The starting design is a 78-residue minibinder that lays two helices across one face of its target, a bacterial four helix bundle protein. All structures and changes in binding described here are predictions of a computational model, not experimental observations.

Target sequence: MNYEELNVFKESHKFVLEIYKITETFPNEEKFRLVDQLIRASYSIPSNIAEGNSRNTTKDYINYLYNARGSANEIKYFLLLSKDLGYISMERYLELKTKIEDIIKMLNGLINSLKRKI

Starting binder sequence: SPRLYTLDEFIAPAREGERLHERLRAAQEAVRESRGEGGDEARKALAEVEPFYDANQRRFYQFLRAYDDQLDAQEAQQ

Co-folded model of the target and the binder:
């Protein structure tokens, strides 16, 4: 992985840890519902980056990055829902929203960089 | 002994997490669809998957924590 790829992977990985932390306080009835959706969507980002980077073609890599971006957009909705249900504060929501939007910007930058190579 | 984790070692636990997520969703859907008479079988299936999901999530979190420490140590050396 080059520096750009490592940077987006590392930031997405740290974001997964933050999701695990904030969901610890969610009601237990959400464990297999909203918590599951947040956690799954969060680790899909770094897993798609890692798996896409191992592919033989740049087109395949880009398709995995599209999947990572899709998961990041799902997280935006699940964070909003978590705030509206009262599970996280407005302040915590805005922090996490900014972080996931930054990850989306990094993914878009990487996608655009790779598109220039095909 | 302390060793550096690879990206491939991250992929396998993430794939297992996706498989368990899909099993969880399927079991939950079966409960919703069973309405009454078939519900005991569907609820038993859900109860069977929930412990595996929990165990996988705890192991995966411990792995993510350990891998994050490795990433931080590598960054500090660069």
């Amino acid at each position: 992985m080059n520096y750009e790829e490592l940077n987006v992977f590392k930031e997405s990985h740290k974001f997964v840890l933050e999701i695990y932390k904030i969901t610890e306080t969610f009601p237990n009835e959400e464990k297999f519902r909203l918590v599951d959706q947040l956690i799954r969507a969060s680790y899909s980002i770094p897993s798609n980056i890692a798996e896409g980077n191992s592919r033989n073609t740049t087109k395949d890599y880009i398709n995995y990055l599209y999947n990572a971006r899709g998961s990041a957009n799902e997280i935006k909705y699940f964070l909003l829902l978590s705030k509206d249900l009262g599970y996280i504060s407005m302040e915590r929501y805005l922090e996490l929203k900014t972080k996931i939007e930054d990850i989306i910007k990094m993914l878009n930058g990487l996608i655009n960089s790779l598109k220039r190579k095909i | 002994s302390p060793r550096l984790y690879t990206l491939d070692e991250f992929i396998a636990p993430a794939r297992e997490g996706e498989r368990l997520h899909e099993r969880l969703r399927a079991a939950q859907e079966a409960v919703r669809e069973s309405r009454g008479e078939g519900g005991d079988e569907a609820r038993k299936a859900l109860a069977e998957v929930e412990p595996f999901y929990d165990a996988n999530q705890r192991r995966f979190y411990q792995f993510l924590r350990a891998y994050d420490d490795q990433l931080d140590a590598q960054e500090a050396q660069q």

On the binder's first helix, L7, F10 and I11 cover a nonpolar patch around target F9, P46 and A50. The helix then passes target Y43 and R40 on its way to the loop bearing F32. The second helix runs back from that loop, setting binder Y53 against target F32 and D36, and binder Y61 and L64 against target L17 and Y20. It ends in acidic residues that pair with target K10 and K14.

With Q57D+R65I, predicted affinity is higher than at the start, and this design becomes the running best. Both edits lie on the second helix. Binder D57 keeps the glutamine's hydrogen bond to target Y20 and also rests against that residue, while I65 only grazes target L17, which the arginine leaned on. A closer fit at Y20 may be the benefit, though neither edit is tested alone.

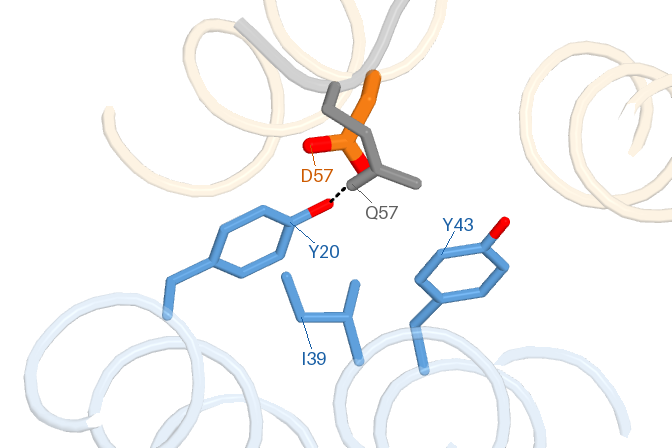
Q57D beside target Y20, I39 and Y43, with the old side chain gray, the new one orange and target residues blue. Dashes in these pictures mark polar contacts in a single prediction; some don't hold up in repeat predictions, and the text doesn't count them.

R15S+Y67P makes the modelled interface deteriorate sharply, leaving no reliable placement for the binder. Binder R15 had formed a salt bridge with target E51, and Y67 had covered target F9 and H13. Serine has no charge to offer, and proline probably distorts the second helix as well as removing a ring.

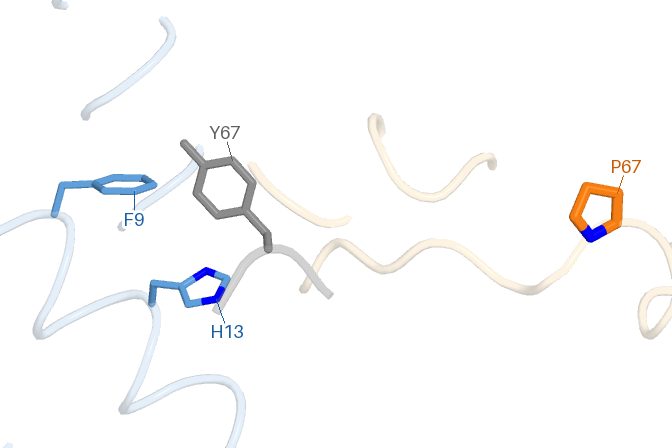
Y67P overlaid on the earlier design's pose, with target F9 and H13.

G17A+D54T gives much higher predicted affinity, and both edits are carried forward. On the first helix, A17 sits against target Y43, and its backbone hydrogen-bonds to Y43 where the glycine's had engaged target R40. Alanine plausibly fills a small gap and steadies the helix. On the second, T54 trades a salt bridge with target K31 and contact with F32 for packing against K31.

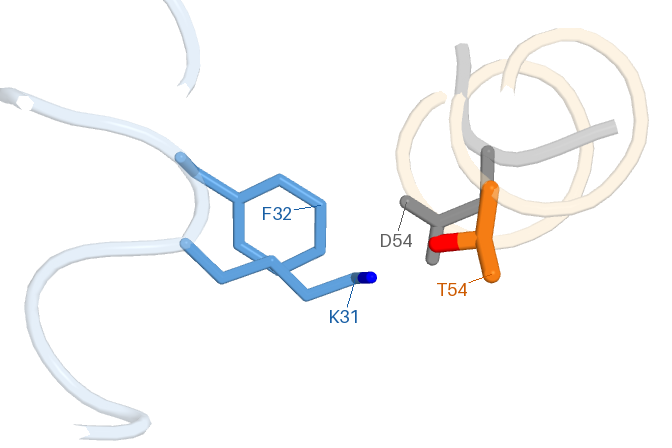
D54T with target K31 and F32.

Predicted affinity is lower for A17V+E18A. Binder V17 still meets target Y43, but A18 hardly reaches it, and both positions lose their backbone hydrogen bonds to it. The branched valine may hold the helix too far from the tyrosine, although losing the glutamate could also matter.

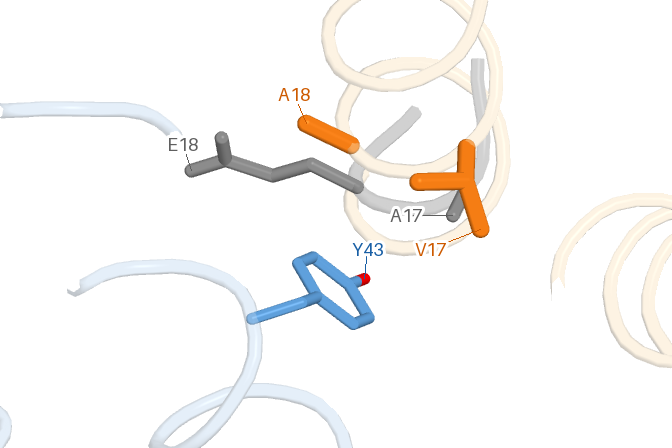
A17V+E18A next to target Y43.

After E50A+L64D, the modelled interface deteriorates severely, and no dependable binding arrangement emerges. Binder E50 had rested on target F32, while L64 had nestled against target H13 and Y20. Burying a carboxylate in place of that leucine is likely to be costly, and alanine offers F32 less surface.

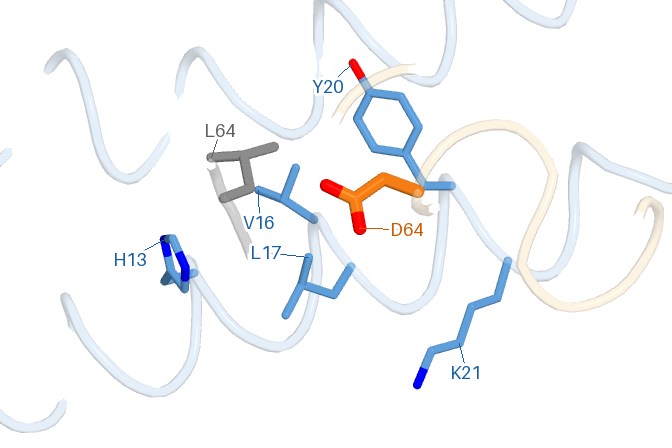
L64D placed on the earlier design's pose, among target H13, V16, L17, Y20 and K21.

The L4Q+Y61W design has lower predicted affinity. Binder position 4, in the N-terminal loop, makes no lasting contact either way. W61 retains the tyrosine's contacts with target L17 and Y20 and extends to K21, so the contacts do not explain the decline.

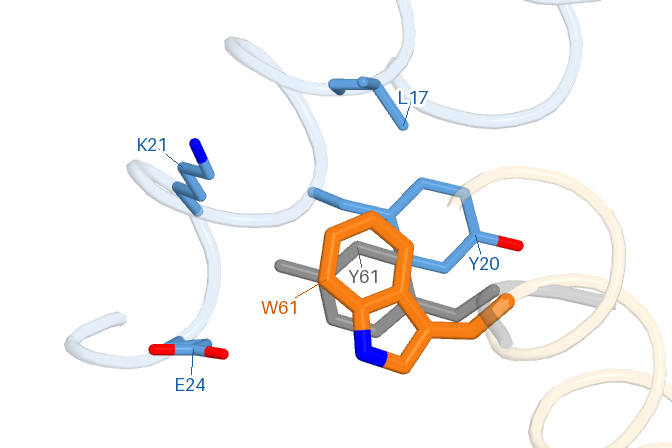
Y61W with target L17, Y20, K21 and E24.

With H21Y+P51A, the modelled interface improves, giving a new running best. Binder H21 had hydrogen-bonded to target D36 and touched R40; the larger tyrosine spreads across D36, Q37 and R40. Nearby, binder R25 gains a hydrogen bond to the backbone of target F32, while binder Y53 loses its bond to D36. Binder position 51 stays off the target, but removing its proline may stabilize the second helix.

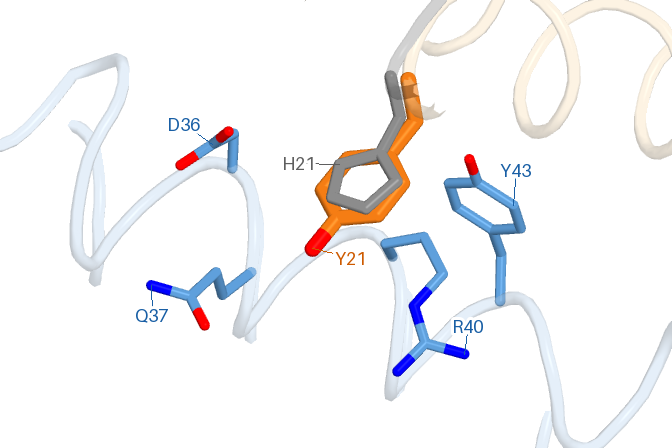
H21Y with target D36, Q37, R40 and Y43.

E18D+L71M leaves predicted affinity about the same and is not kept. Binder D18 preserves the backbone hydrogen bond to target Y43, and both it and binder E22 form salt bridges with target R40. M71 covers target F9, K10 and H13 as leucine did. The new ion pairs may do little more than repay the cost of shedding water.

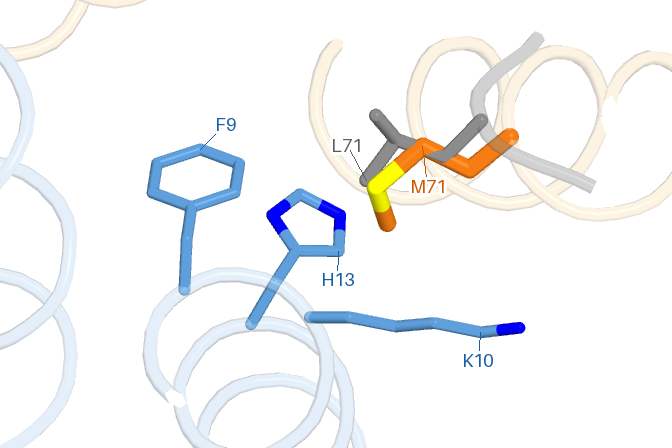
L71M beside target F9, K10 and H13.

For A14S+Y53F, predicted affinity is far lower, and the binder's position becomes uncertain. Binder A14 had only brushed target Y43 and S47, while Y53 had lain against target F32 and D36. One edit adds a hydroxyl and the other removes one, but Y53 had already lost its hydrogen bond to D36, so the contacts offer no clear cause.

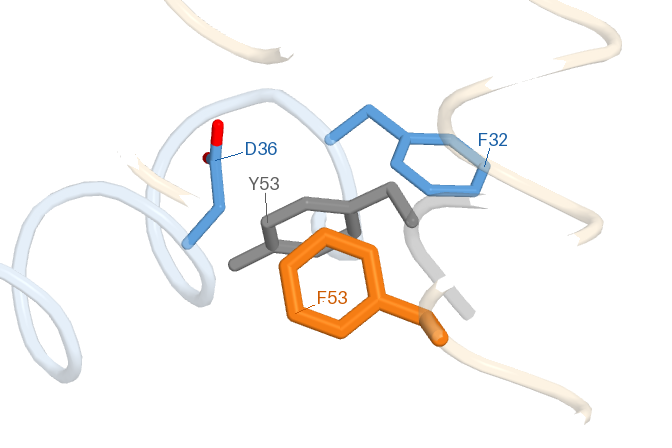
Y53F superimposed on the earlier design's pose, with target F32 and D36.

Y53L+E75D causes a large deterioration of the modelled interface. Binder L53 still meets target F32 and D36, and D75 still pairs with target K10. Elsewhere, however, binder A17 and E18 lose their backbone hydrogen bonds to target Y43, binder L7 leaves target F9, and binder D57 approaches the like-charged target D36. The smaller side chains may let the whole binder settle differently.

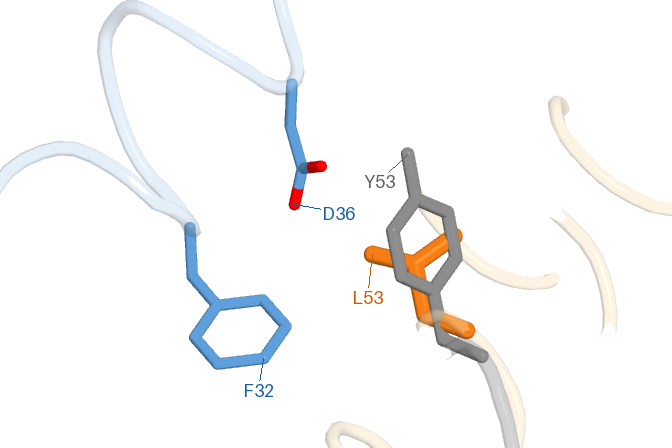
Y53L with target F32 and D36.

The modelled interface holds level with F10Y+Y67F, so the running best stands. Binder Y10 adds a hydrogen bond to target H13 but gives up contact with S47, and F67 covers target F9 and H13 just as tyrosine did. The rings seem to matter more here than their hydroxyls.

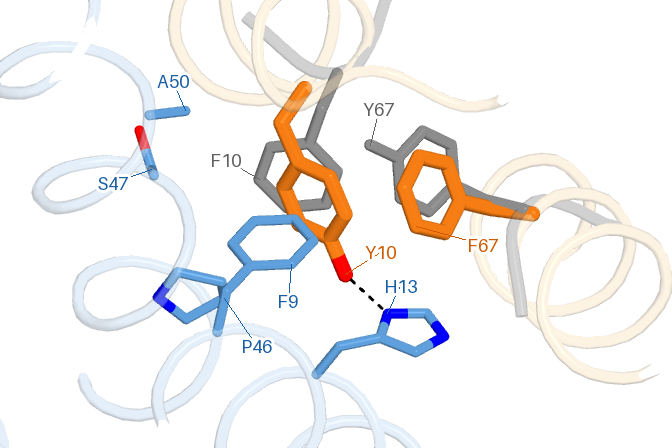
F10Y+Y67F among target F9, H13, P46, S47 and A50.

P2Y+L4W makes no appreciable difference to predicted affinity and is set aside. Neither position in the binder's N-terminal loop holds on to the target before or after, so the added rings apparently find nothing to grip.

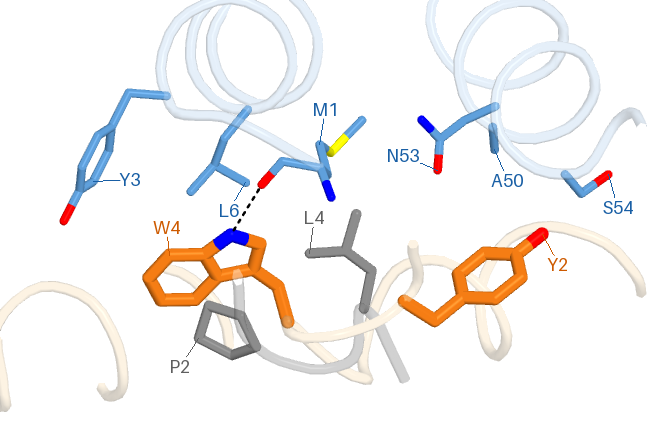
P2Y+L4W with target M1, Y3, L6, A50, N53 and S54.

D72S+E75Y lowers predicted affinity. Near the end of the second helix, S72 loses the aspartate's faint contact with target K14. Y75 lies along target K10 and hydrogen-bonds to the backbone of target E4, but the salt bridge to K10 is gone. Removing negative charge beside these lysines may cost more than the new contacts return.

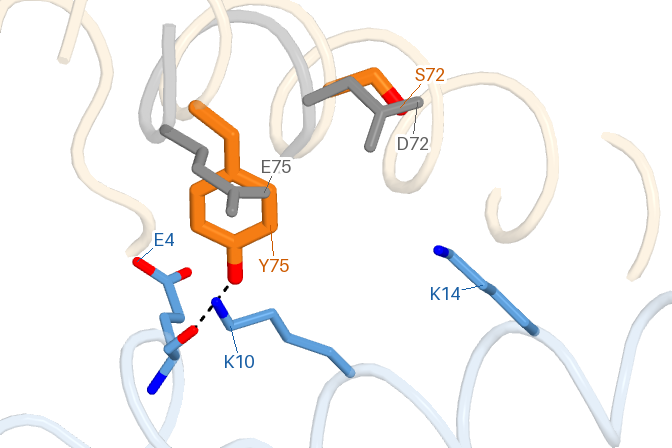
D72S+E75Y with target E4, K10 and K14.

Under L64W+D68E, the modelled interface deteriorates greatly, with no trustworthy docking left. Binder L64 had fitted against target H13 and Y20, and D68 against target H13 and L17. Both replacements are larger, and crowding around H13 is a plausible cause.

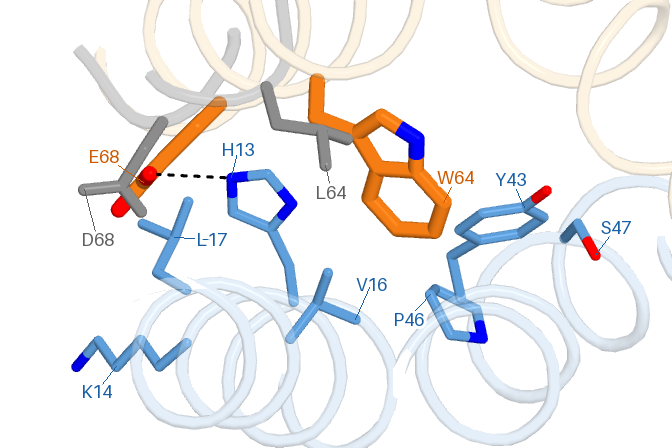
L64W+D68E with target residues including H13, K14, V16, L17 and Y43.

Predicted affinity is much lower with L4F+E18R, and the complex cannot be modelled with confidence. Binder L4 had no stable partner, whereas the E18 backbone had bonded to target Y43. Arginine would bring positive charge near target R40, so repulsion is a reasonable suspicion, especially as the loop has already tolerated a large ring.

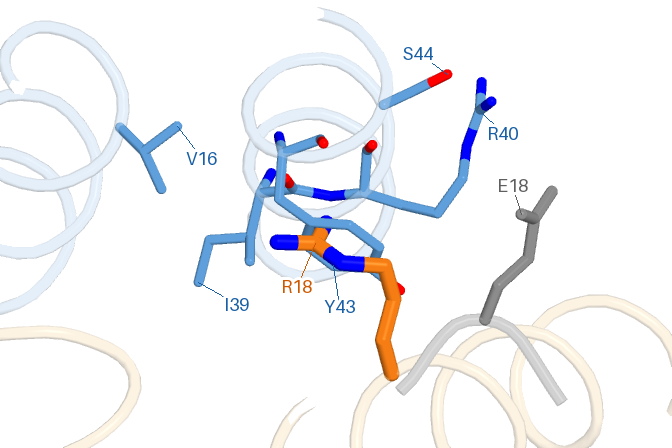
E18R overlaid on the earlier design's pose, with target V16, I39, R40, Y43 and S44.

In the D57V+Y67M design, the modelled interface deteriorates. Binder V57 still touches target Y20 but can hydrogen-bond to it only through the backbone, and M67 meets target F9 and H13 without a ring. Binder Y21 also parts from target Q37, and binder R25 from the F32 backbone. Losing either the polar group or the flat aromatic surface could be responsible.

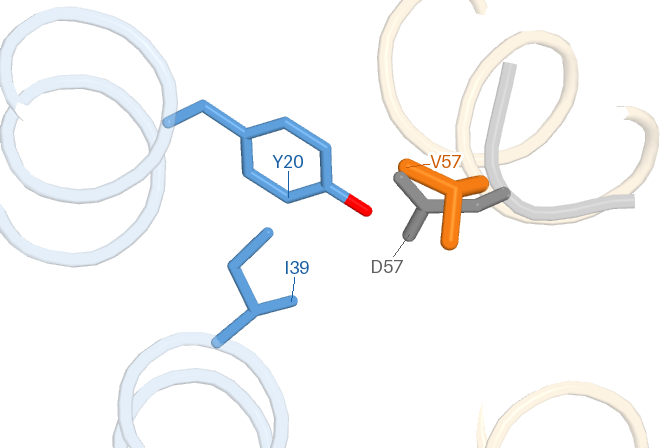
D57V beside target Y20 and I39.

With S1H+L4V, predicted affinity is essentially unchanged, and the edits are not retained. Binder S1 had only skimmed target N2, and neither new residue keeps a contact, consistent with a loop that contributes little.

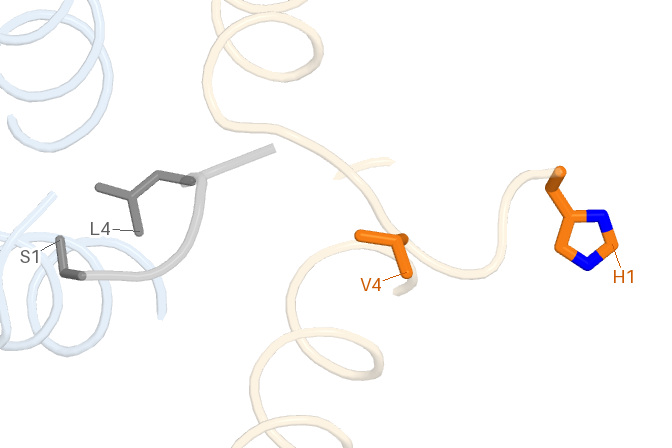
S1H+L4V with the old binder laid onto the new pose and no target residue near enough to draw.

A14R+E50R yields far lower predicted affinity. Binder R14 now presses on target Y43 and S47, hydrogen-bonds to S47 and pairs with E51, while R50 keeps the contact with target F32. Yet binder L7 leaves target F9, binder I11 leaves target A50, and binder A17 loses its hydrogen bond to Y43. The long arginine at position 14 may lever the first helix out of place.

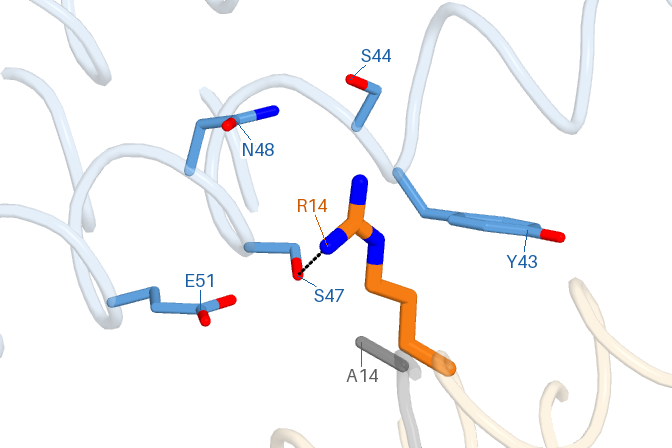
A14R with target Y43, S44, S47, N48 and E51.

The best design overall carries G17A+H21Y+P51A+D54T+Q57D+R65I, and its predicted affinity is much higher than that of the start, with a confidently modelled interface.

Its sequence: SPRLYTLDEFIAPAREAERLYERLRAAQEAVRESRGEGGDEARKALAEVEAFYTANDRRFYQFLIAYDDQLDAQEAQQ

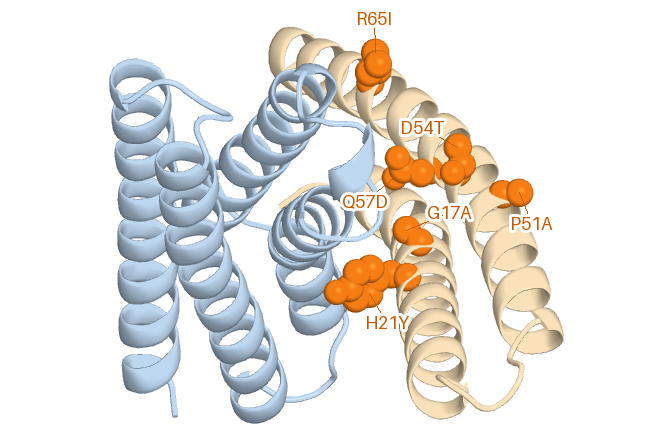
The whole final complex, with the target pale blue, the binder pale orange and side chains that differ from the start as orange spheres.

Because the edits came in pairs, preferences at single positions remain inferences. On the binder's first helix, the predictions favor hydrophobic residues at 7, 10 and 11 over the target's F9 and A50 patch, and alanines at 14 and 17 that let the backbone approach target Y43. They also favor an acid at 18 near target R40, and tyrosine at 21 across target D36, Q37 and R40.

On the second helix, they favor tyrosine at 53 against target F32 and D36, threonine at 54 by target K31, and aspartate at 57 with tyrosine at 61 around target Y20. Leucine at 64 and an aromatic ring at 67 suit the surface around target H13, and glutamate at 75 complements target K10.

The predictions argue against proline within the second helix, enlarging the alanines at 14 and 17, positive charge at 18, replacing Y53, and charge or extra bulk at 64. Editing the N-terminal loop brings no predicted gain, and extra contacts appear to be worth little if they disturb the close fit over target F9 and Y43.